# Tuning a minibinder against DNA polymerase III subunit chi

Our target is DNA polymerase III subunit chi from Alphaproteobacteria.

Target sequence: MGQAGSEIWFYHLEVASVDETLPPLVEKCLERGWRAQIRSPSPERLRHLDGHLWSWKPASWLPHHGPDDPEGAKSPIQLISAEGTLANQQIGSEALFLLDGAHWGELTGVVRIFVLFDGREEEHVTHARQQWRMAKEAGLSPAYWRQTEDGRWAKTG

Starting binder: MTKKEKIDLVIKNFGASSEKDVLKFNKEIEGLSGDEKYKRMKEFNKFMFKKANKMIDAVDAIKAA

Predicted starting complex, target first:
Amino acid sequence: MGQAGSEIWFYHLEVASVDETLPPLVEKCLERGWRAQIRSPSPERLRHLDGHLWSWKPASWLPHHGPDDPEGAKSPIQLISAEGTLANQQIGSEALFLLDGAHWGELTGVVRIFVLFDGREEEHVTHARQQWRMAKEAGLSPAYWRQTEDGRWAKTG
Amino acid sequence: MTKKEKIDLVIKNFGASSEKDVLKFNKEIEGLSGDEKYKRMKEFNKFMFKKANKMIDAVDAIKAA
């Protein structure tokens, strides 16, 4: 039986990029006292985010470790490699961010999953729809967010 | 104080302390570039890492009480 109560929120990106959308969401997770994992099968994405999360906003710093850091298991924010398949699981993370088609894997302790995908690319939208169907079959509570032209997020499903 | 009020205070104090530290660090690294700037950013990340974990641990302890 799936885990009722875990939420999975799909962010359909058109106006904003991952670089603009991800850091504010991670910051809000820290403001809830949540640990976060960020998963992507793209090493290039992870290397870029490693630097970006430190300096995305002048008065903000999102402390994190990349996949190769030996202290990573204790990090409040972790960058996790996932090459289109399940990667290393970390128990105790309340928030899980799935980028570039990454899948969620084991969900022990997870409160909310954030799926960020490029809504301008049909293949990415098709993949996200498949993830949404899988989420419903797994008993997760899905929601769908789409960005309006003025940059605000509106729930459409 | 309620658990929620205690948690809110812990998080607020973390936010205020972090903002102060980040602004000071940004001034300290003005004019640095390349490998030296990156080295300093990694050191600062470790400092902020510990601060964030301390906040999260405190929140967890309040929830468990």

Every structure here is a computed model, and every binding outcome is a prediction drawn from those models, not a measurement.

## 1. Alanine in place of Glu19

We begin on the binder's first helix, with alanine in place of Glu19, which only grazes the target's Ala59. The mutant ranks worse, so the starting design remains our incumbent. The modeled binder cannot be placed reliably on the target, leaving us no contacts to explain the loss.

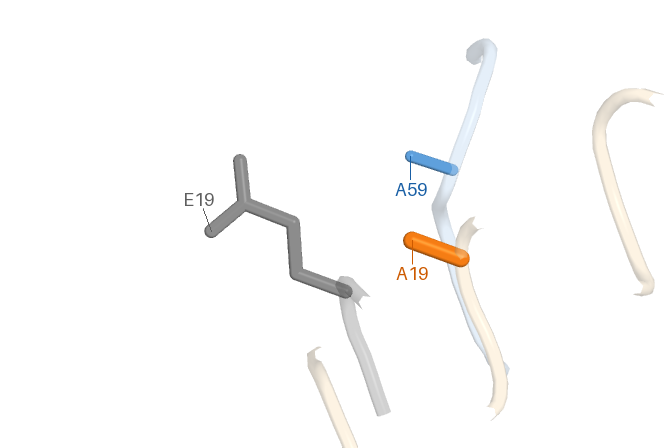
Alanine (orange) in place of Glu19 (gray), with the target's Ala59 (blue). Here and below, any dashes link polar atoms that lie close in one sampled model; the description keeps to bonds found in a majority of the models.

## 2. Arginine in place of Asn26

Further along that helix, Asn26 hydrogen-bonds to the backbone of the target's Pro58. Arginine in its place is predicted to boost binding greatly, and this mutant becomes the incumbent.

Arg26 rests against Pro58 and hydrogen-bonds to the target's backbone at Trp54, Lys57, Pro58 and Ser60. Elsewhere, binder Asn53 gains a hydrogen bond to target Arg35, while binder Lys42 loses its packing with Trp54. The likely advantage is arginine's reach and its broad, hydrogen-donating tip, which suits a loop's exposed carbonyl oxygens.

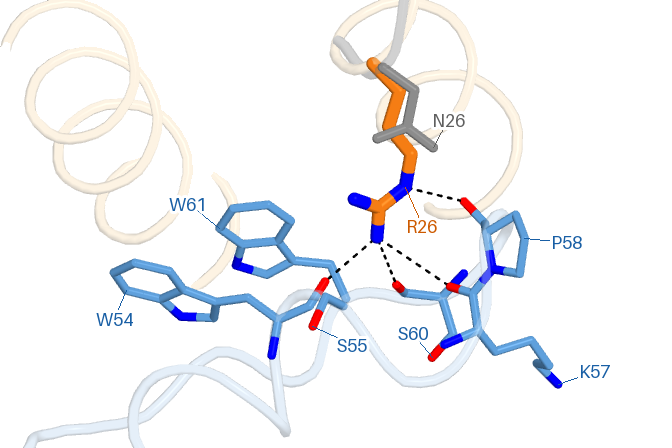
Arginine in place of Asn26, with the target's Trp54, Lys57, Pro58 and Ser60.

## 3. Tyrosine in place of Asn53

Now to the second helix, with tyrosine in place of Asn53, which hydrogen-bonds to the target's Arg35 and Lys74 backbone. The change is predicted to be deleterious, and we leave it behind.

Tyrosine keeps the backbone bond and leans on Lys74, but loses the bond to Arg35, and the whole binder shifts. Its Ile7 and Val10 find new contacts, while Ile11 leaves the target's Glu31 and Arg32, and Met41 leaves the target's Trp61. The ring may be too bulky for the original arrangement.

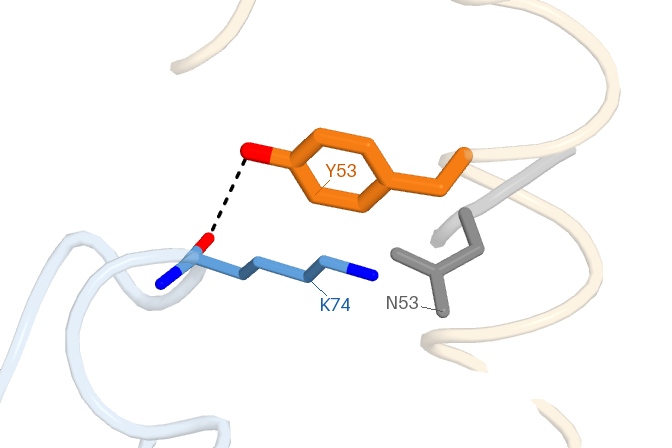
Tyrosine in place of Asn53, with the target's Lys74 and the old binder laid onto the new pose.

## 4. Phenylalanine in place of Gly15

Gly15, on the binder's first helix, has no consistent partner on the target. With phenylalanine there, the mutant ranks better and takes over as incumbent.

The ring lies against Glu27, Leu30 and Glu31 on a target helix, and binder Phe49 picks up target Pro63. The gain probably comes from covering the leucine and the glutamates' carbon stems, which glycine cannot reach.

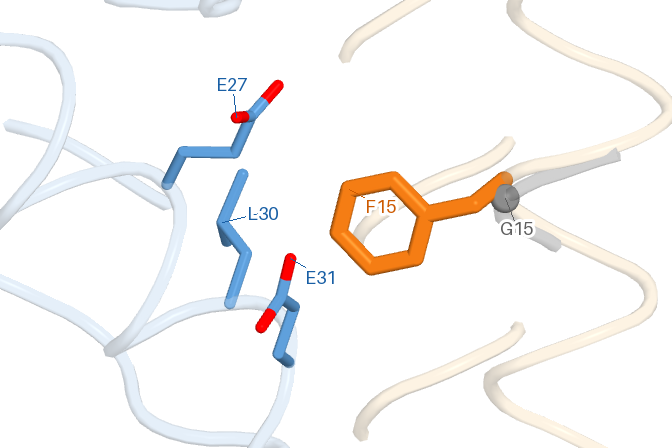
Phenylalanine in place of Gly15, with the target's Glu27, Leu30 and Glu31.

## 5. Isoleucine in place of Phe49, leucine in place of Ile56

Here the second helix takes isoleucine in place of Phe49, which touches the target's Pro63 and Pro76, and leucine in place of Ile56, which touches its Gly33 and Arg35. This mutant is predicted to bind more tightly, and both changes carry forward.

Each new residue keeps the old contacts, with Ile49 adding the target's His64 and His65, and Leu56 adding Pro76. Their shapes may fit these loops more closely, though we cannot divide the credit.

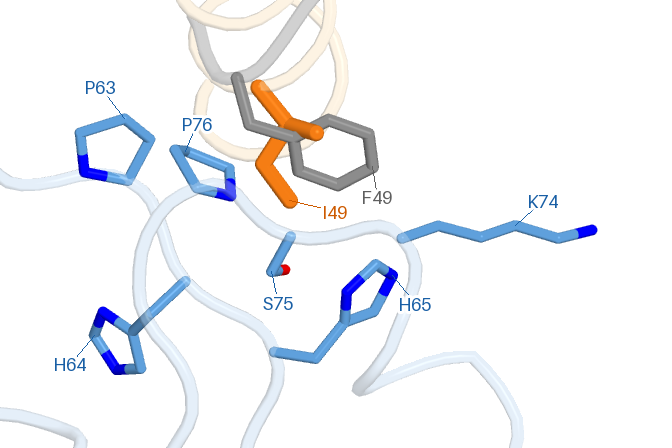
Isoleucine in place of Phe49, with the target's Pro63, His64, His65 and Pro76.

## 6. Isoleucine in place of Glu19, lysine in place of Asp57

Next comes isoleucine in place of Glu19, now resting on the target's Ala59, together with lysine in place of Asp57, a salt-bridge partner of the target's Arg35. The pair is predicted to be neutral, so the incumbent stays.

Both new residues merely brush those partners. The charge reversal may be tolerated because binder Asp60 still pairs with Arg35.

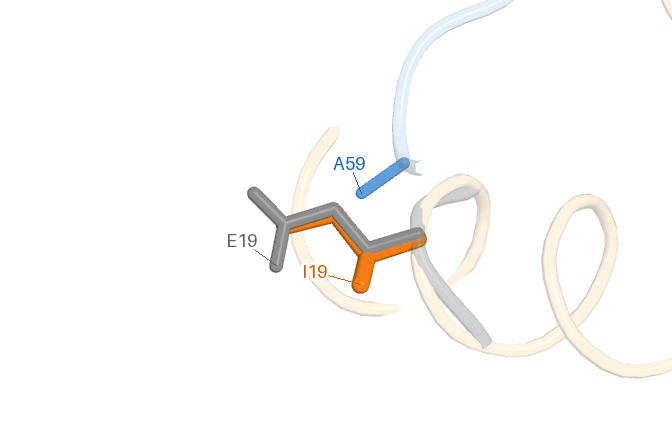
Isoleucine in place of Glu19, with the target's Ala59.

## 7. Valine in place of Tyr38

On the second helix, Tyr38 lies against the target's Trp54. Valine in its place ranks about the same and is not kept. The shorter side chain makes no lasting target contact, suggesting that the tyrosine adds little where other binder residues already cover Trp54.

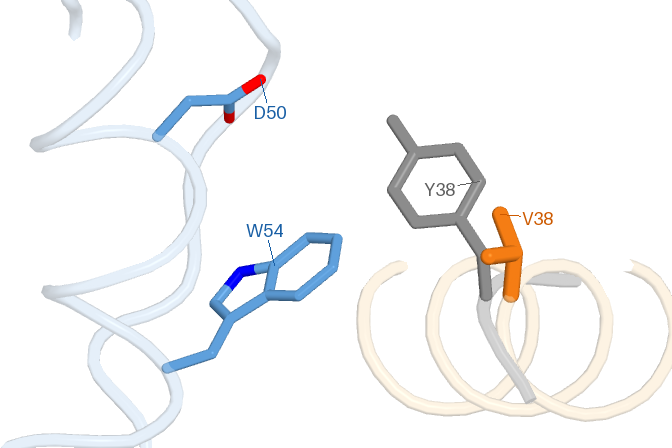
Valine in place of Tyr38, with the target's Asp50 and Trp54.

## 8. Leucine in place of Ala52, isoleucine in place of Asp60

Staying on this helix, consider leucine in place of Ala52, which touches the target's Pro76, and isoleucine in place of Asp60, which forms a salt bridge with its Arg35. Together they are predicted to diminish binding, and both are dropped.

Leu52 reaches the target's Leu30, Pro63, Pro76 and Ile77, while Ile60 scarcely meets Arg35. Notice that extra contacts need not mean a better design. Crowding at position 52 or a nonpolar group replacing the charge at 60 could be responsible.

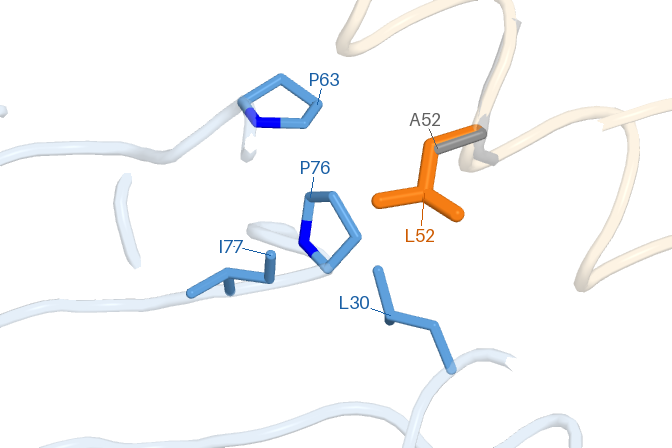
Leucine in place of Ala52, with the target's Leu30, Pro63, Pro76 and Ile77.

## 9. Valine in place of Ile49

The binder's Ile49 sits among the target's Pro63, His64, His65 and Pro76. Trimming it to valine leaves predicted binding about the same, and isoleucine stays. Valine gives up only His65, so that contact appears dispensable.

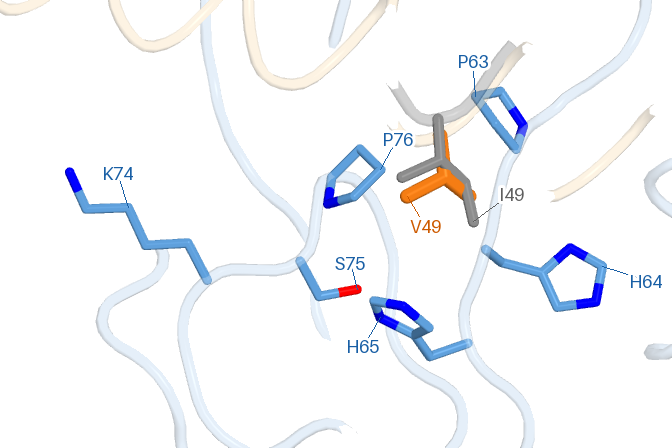
Valine in place of Ile49, with the target's Pro63, His64, His65 and Pro76.

## 10. Glutamate in place of Phe44

What about glutamate in place of Phe44, a second-helix residue touching the target's Trp61? The change is predicted to be neutral, and the incumbent holds. Glutamate still contacts Trp61, presumably through its carbon stem, so an aromatic ring seems optional here.

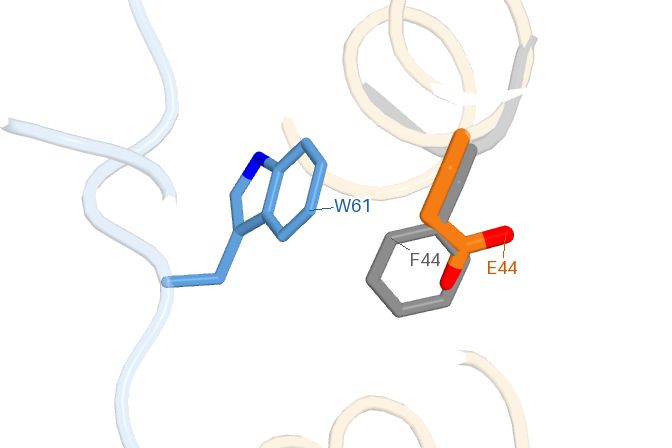
Glutamate in place of Phe44, with the target's Trp61.

## 11. Alanine in place of Val22, glutamine in place of Met48

This mutant alters both helices, with alanine in place of Val22, which touches the target's Ala59, Ser60 and Trp61, and glutamine in place of Met48, which touches its Trp61 and Pro63. It ranks about level with the incumbent and is set aside.

Ala22 only skims the loop, but Gln48 preserves methionine's contacts and binder Leu23 gains target Pro58, which may compensate.

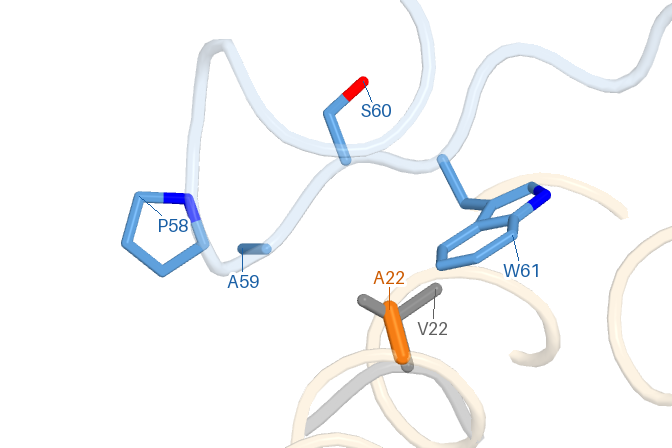
Alanine in place of Val22, with the target's Pro58, Ala59, Ser60 and Trp61.

## 12. Lysine in place of Met41

Met41, on the binder's second helix, contacts the target's Trp54 and Trp61. Lysine in its place is predicted to bind about as tightly, so we keep the incumbent. Both contacts survive, probably because lysine's long carbon chain can stand in for methionine's.

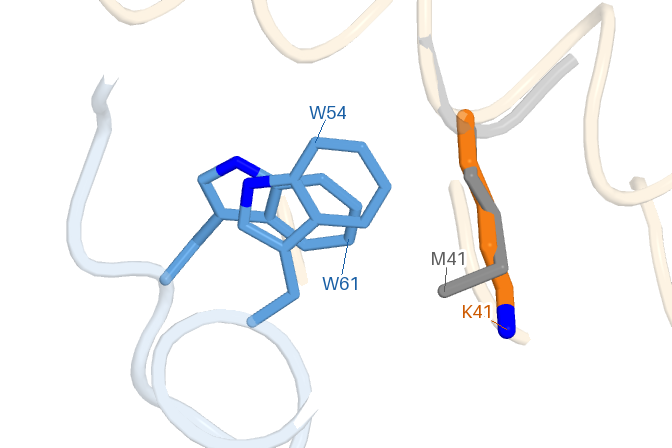
Lysine in place of Met41, with the target's Trp54 and Trp61.

## 13. Tyrosine in place of Phe25, glutamate in place of Asp57

Now we have tyrosine in place of Phe25, a first-helix contact for the target's Trp61, and glutamate in place of Asp57, which pairs with the target's Arg35. The predicted effect is neutral, and neither is retained.

Tyrosine stays on Trp61, but glutamate does not maintain the salt bridge. Binder Tyr38 and Met48 also lose target Trp54 and Pro63, respectively. These lost contacts seem to be secondary.

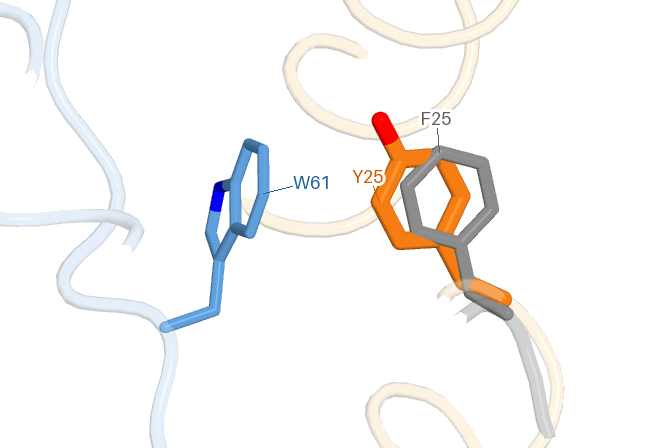
Tyrosine in place of Phe25, with the target's Trp61.

## 14. Leucine in place of Phe44

We return to binder Phe44, against the target's Trp61, this time with leucine. The ranking hardly moves, and phenylalanine remains.

Leucine keeps that contact, although binder Val22 loses target Ser60, and Arg26 loses its bond to the target's Lys57 backbone. As with glutamate, position 44 looks permissive.

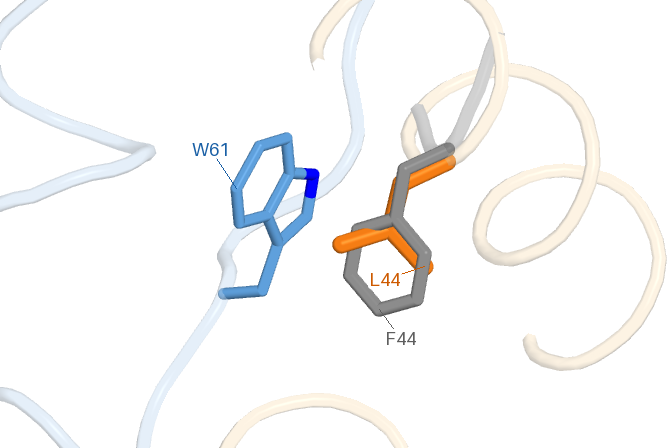
Leucine in place of Phe44, with the target's Trp61.

## 15. Leucine in place of Asn53

In the incumbent, Asn53 hydrogen-bonds to the backbone of the target's Lys74. Leucine in its place is predicted to be neutral and is not adopted.

It settles against the target's Lys74, Ser75 and Pro76. Nonpolar contact may repay the missing hydrogen bond, without the bulk that tyrosine brings.

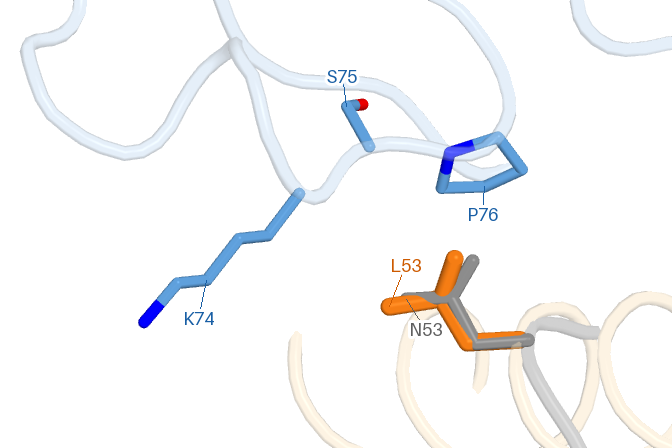
Leucine in place of Asn53, with the target's Lys74, Ser75 and Pro76.

## 16. Isoleucine in place of Leu23

Back on the first helix, Leu23 touches the target's Ala59. With isoleucine there, the mutant ranks alongside the incumbent, which stays. The same contact forms, so the side chain's branching apparently matters little.

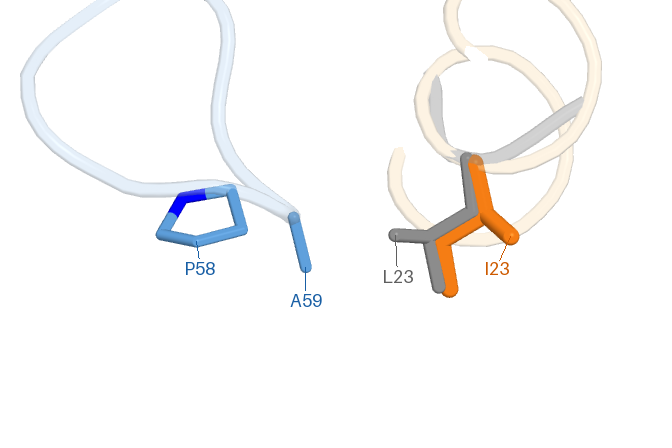
Isoleucine in place of Leu23, with the target's Pro58 and Ala59.

## 17. Histidine in place of Arg26, tryptophan in place of Asn45

Take histidine in place of Arg26, which bonds to the target's backbone around Pro58, along with tryptophan in place of Asn45. That second-helix asparagine nestles against the target's Trp54 and Trp61, hydrogen-bonding to both and to its His64 backbone. The mutant is predicted to bind far more weakly and is discarded.

All those hydrogen bonds disappear: His26 just grazes Pro58, and Trp45 contacts only Trp54. Binder Val22, Leu23 and Phe25 lose loop contacts too. Histidine is plausibly too short and tryptophan too large, but either could dominate the loss.

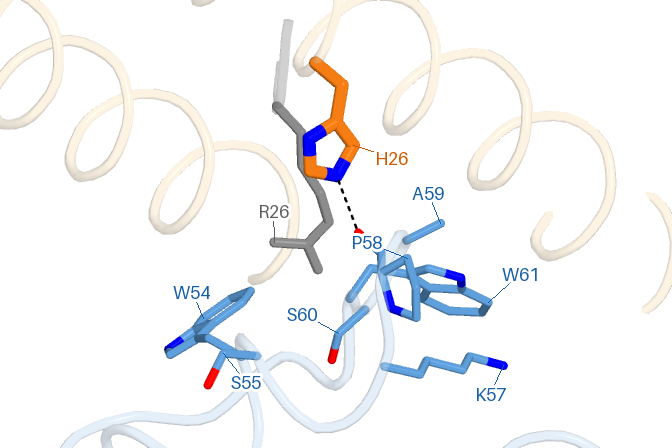
Histidine in place of Arg26, with the target's Trp54, Lys57, Pro58, Ser60 and Trp61.

## 18. Isoleucine in place of Lys42, asparagine in place of Asp60

The second helix now takes isoleucine in place of Lys42, which brushes the target's Trp54, and asparagine in place of Asp60, which pairs with its Arg35. The combination is predicted to be neutral, and the incumbent stands.

Ile42 rests on Trp54, Asn60 has no stable partner, and binder Asn53 gains a hydrogen bond to Arg35. The salt bridge may be dispensable, or these gains may offset its loss.

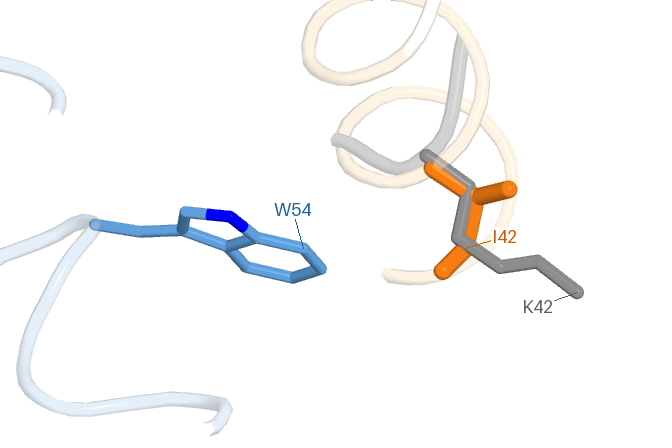
Isoleucine in place of Lys42, with the target's Trp54.

## What this target wants from a binder

The best design carries Phe15, Arg26, Ile49 and Leu56. It ranks far better than the start, and its interface is predicted with confidence.

Final binder: MTKKEKIDLVIKNFFASSEKDVLKFRKEIEGLSGDEKYKRMKEFNKFMIKKANKMLDAVDAIKAA

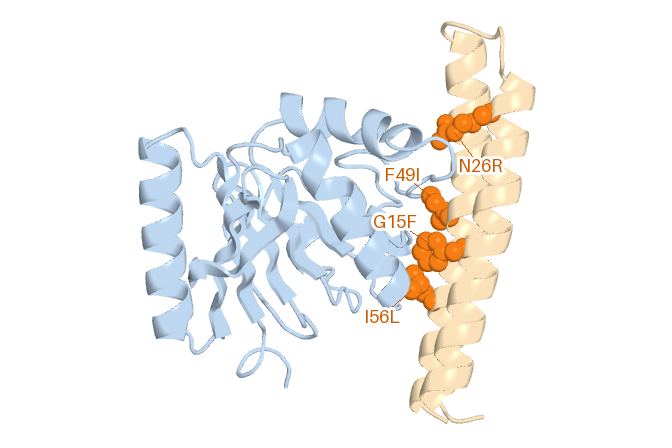
The final complex, with the target pale blue, the binder pale orange and side chains that differ from the start as orange spheres.

Above all, the predictions favor a long hydrogen-bond donor, arginine, at binder position 26, facing the target's backbone from Trp54 to Ser60. They also support keeping the compact, polar Asn45 beside the target's Trp54 and Trp61, although it is never changed alone.

For nonpolar contact, they favor phenylalanine at 15, against the target helix around Leu30, and the aliphatic pair Ile49 and Leu56 near the target's Pro76. Binder positions 23, 38, 41 and 44 look tolerant, and either salt bridge to the target's Arg35 can go in some combinations.

They disfavor alanine at 19, a bulky tyrosine at 53, and leucine at 52 combined with isoleucine at 60. Their strongest warning is against giving up the hydrogen bonds of Arg26 and Asn45 together.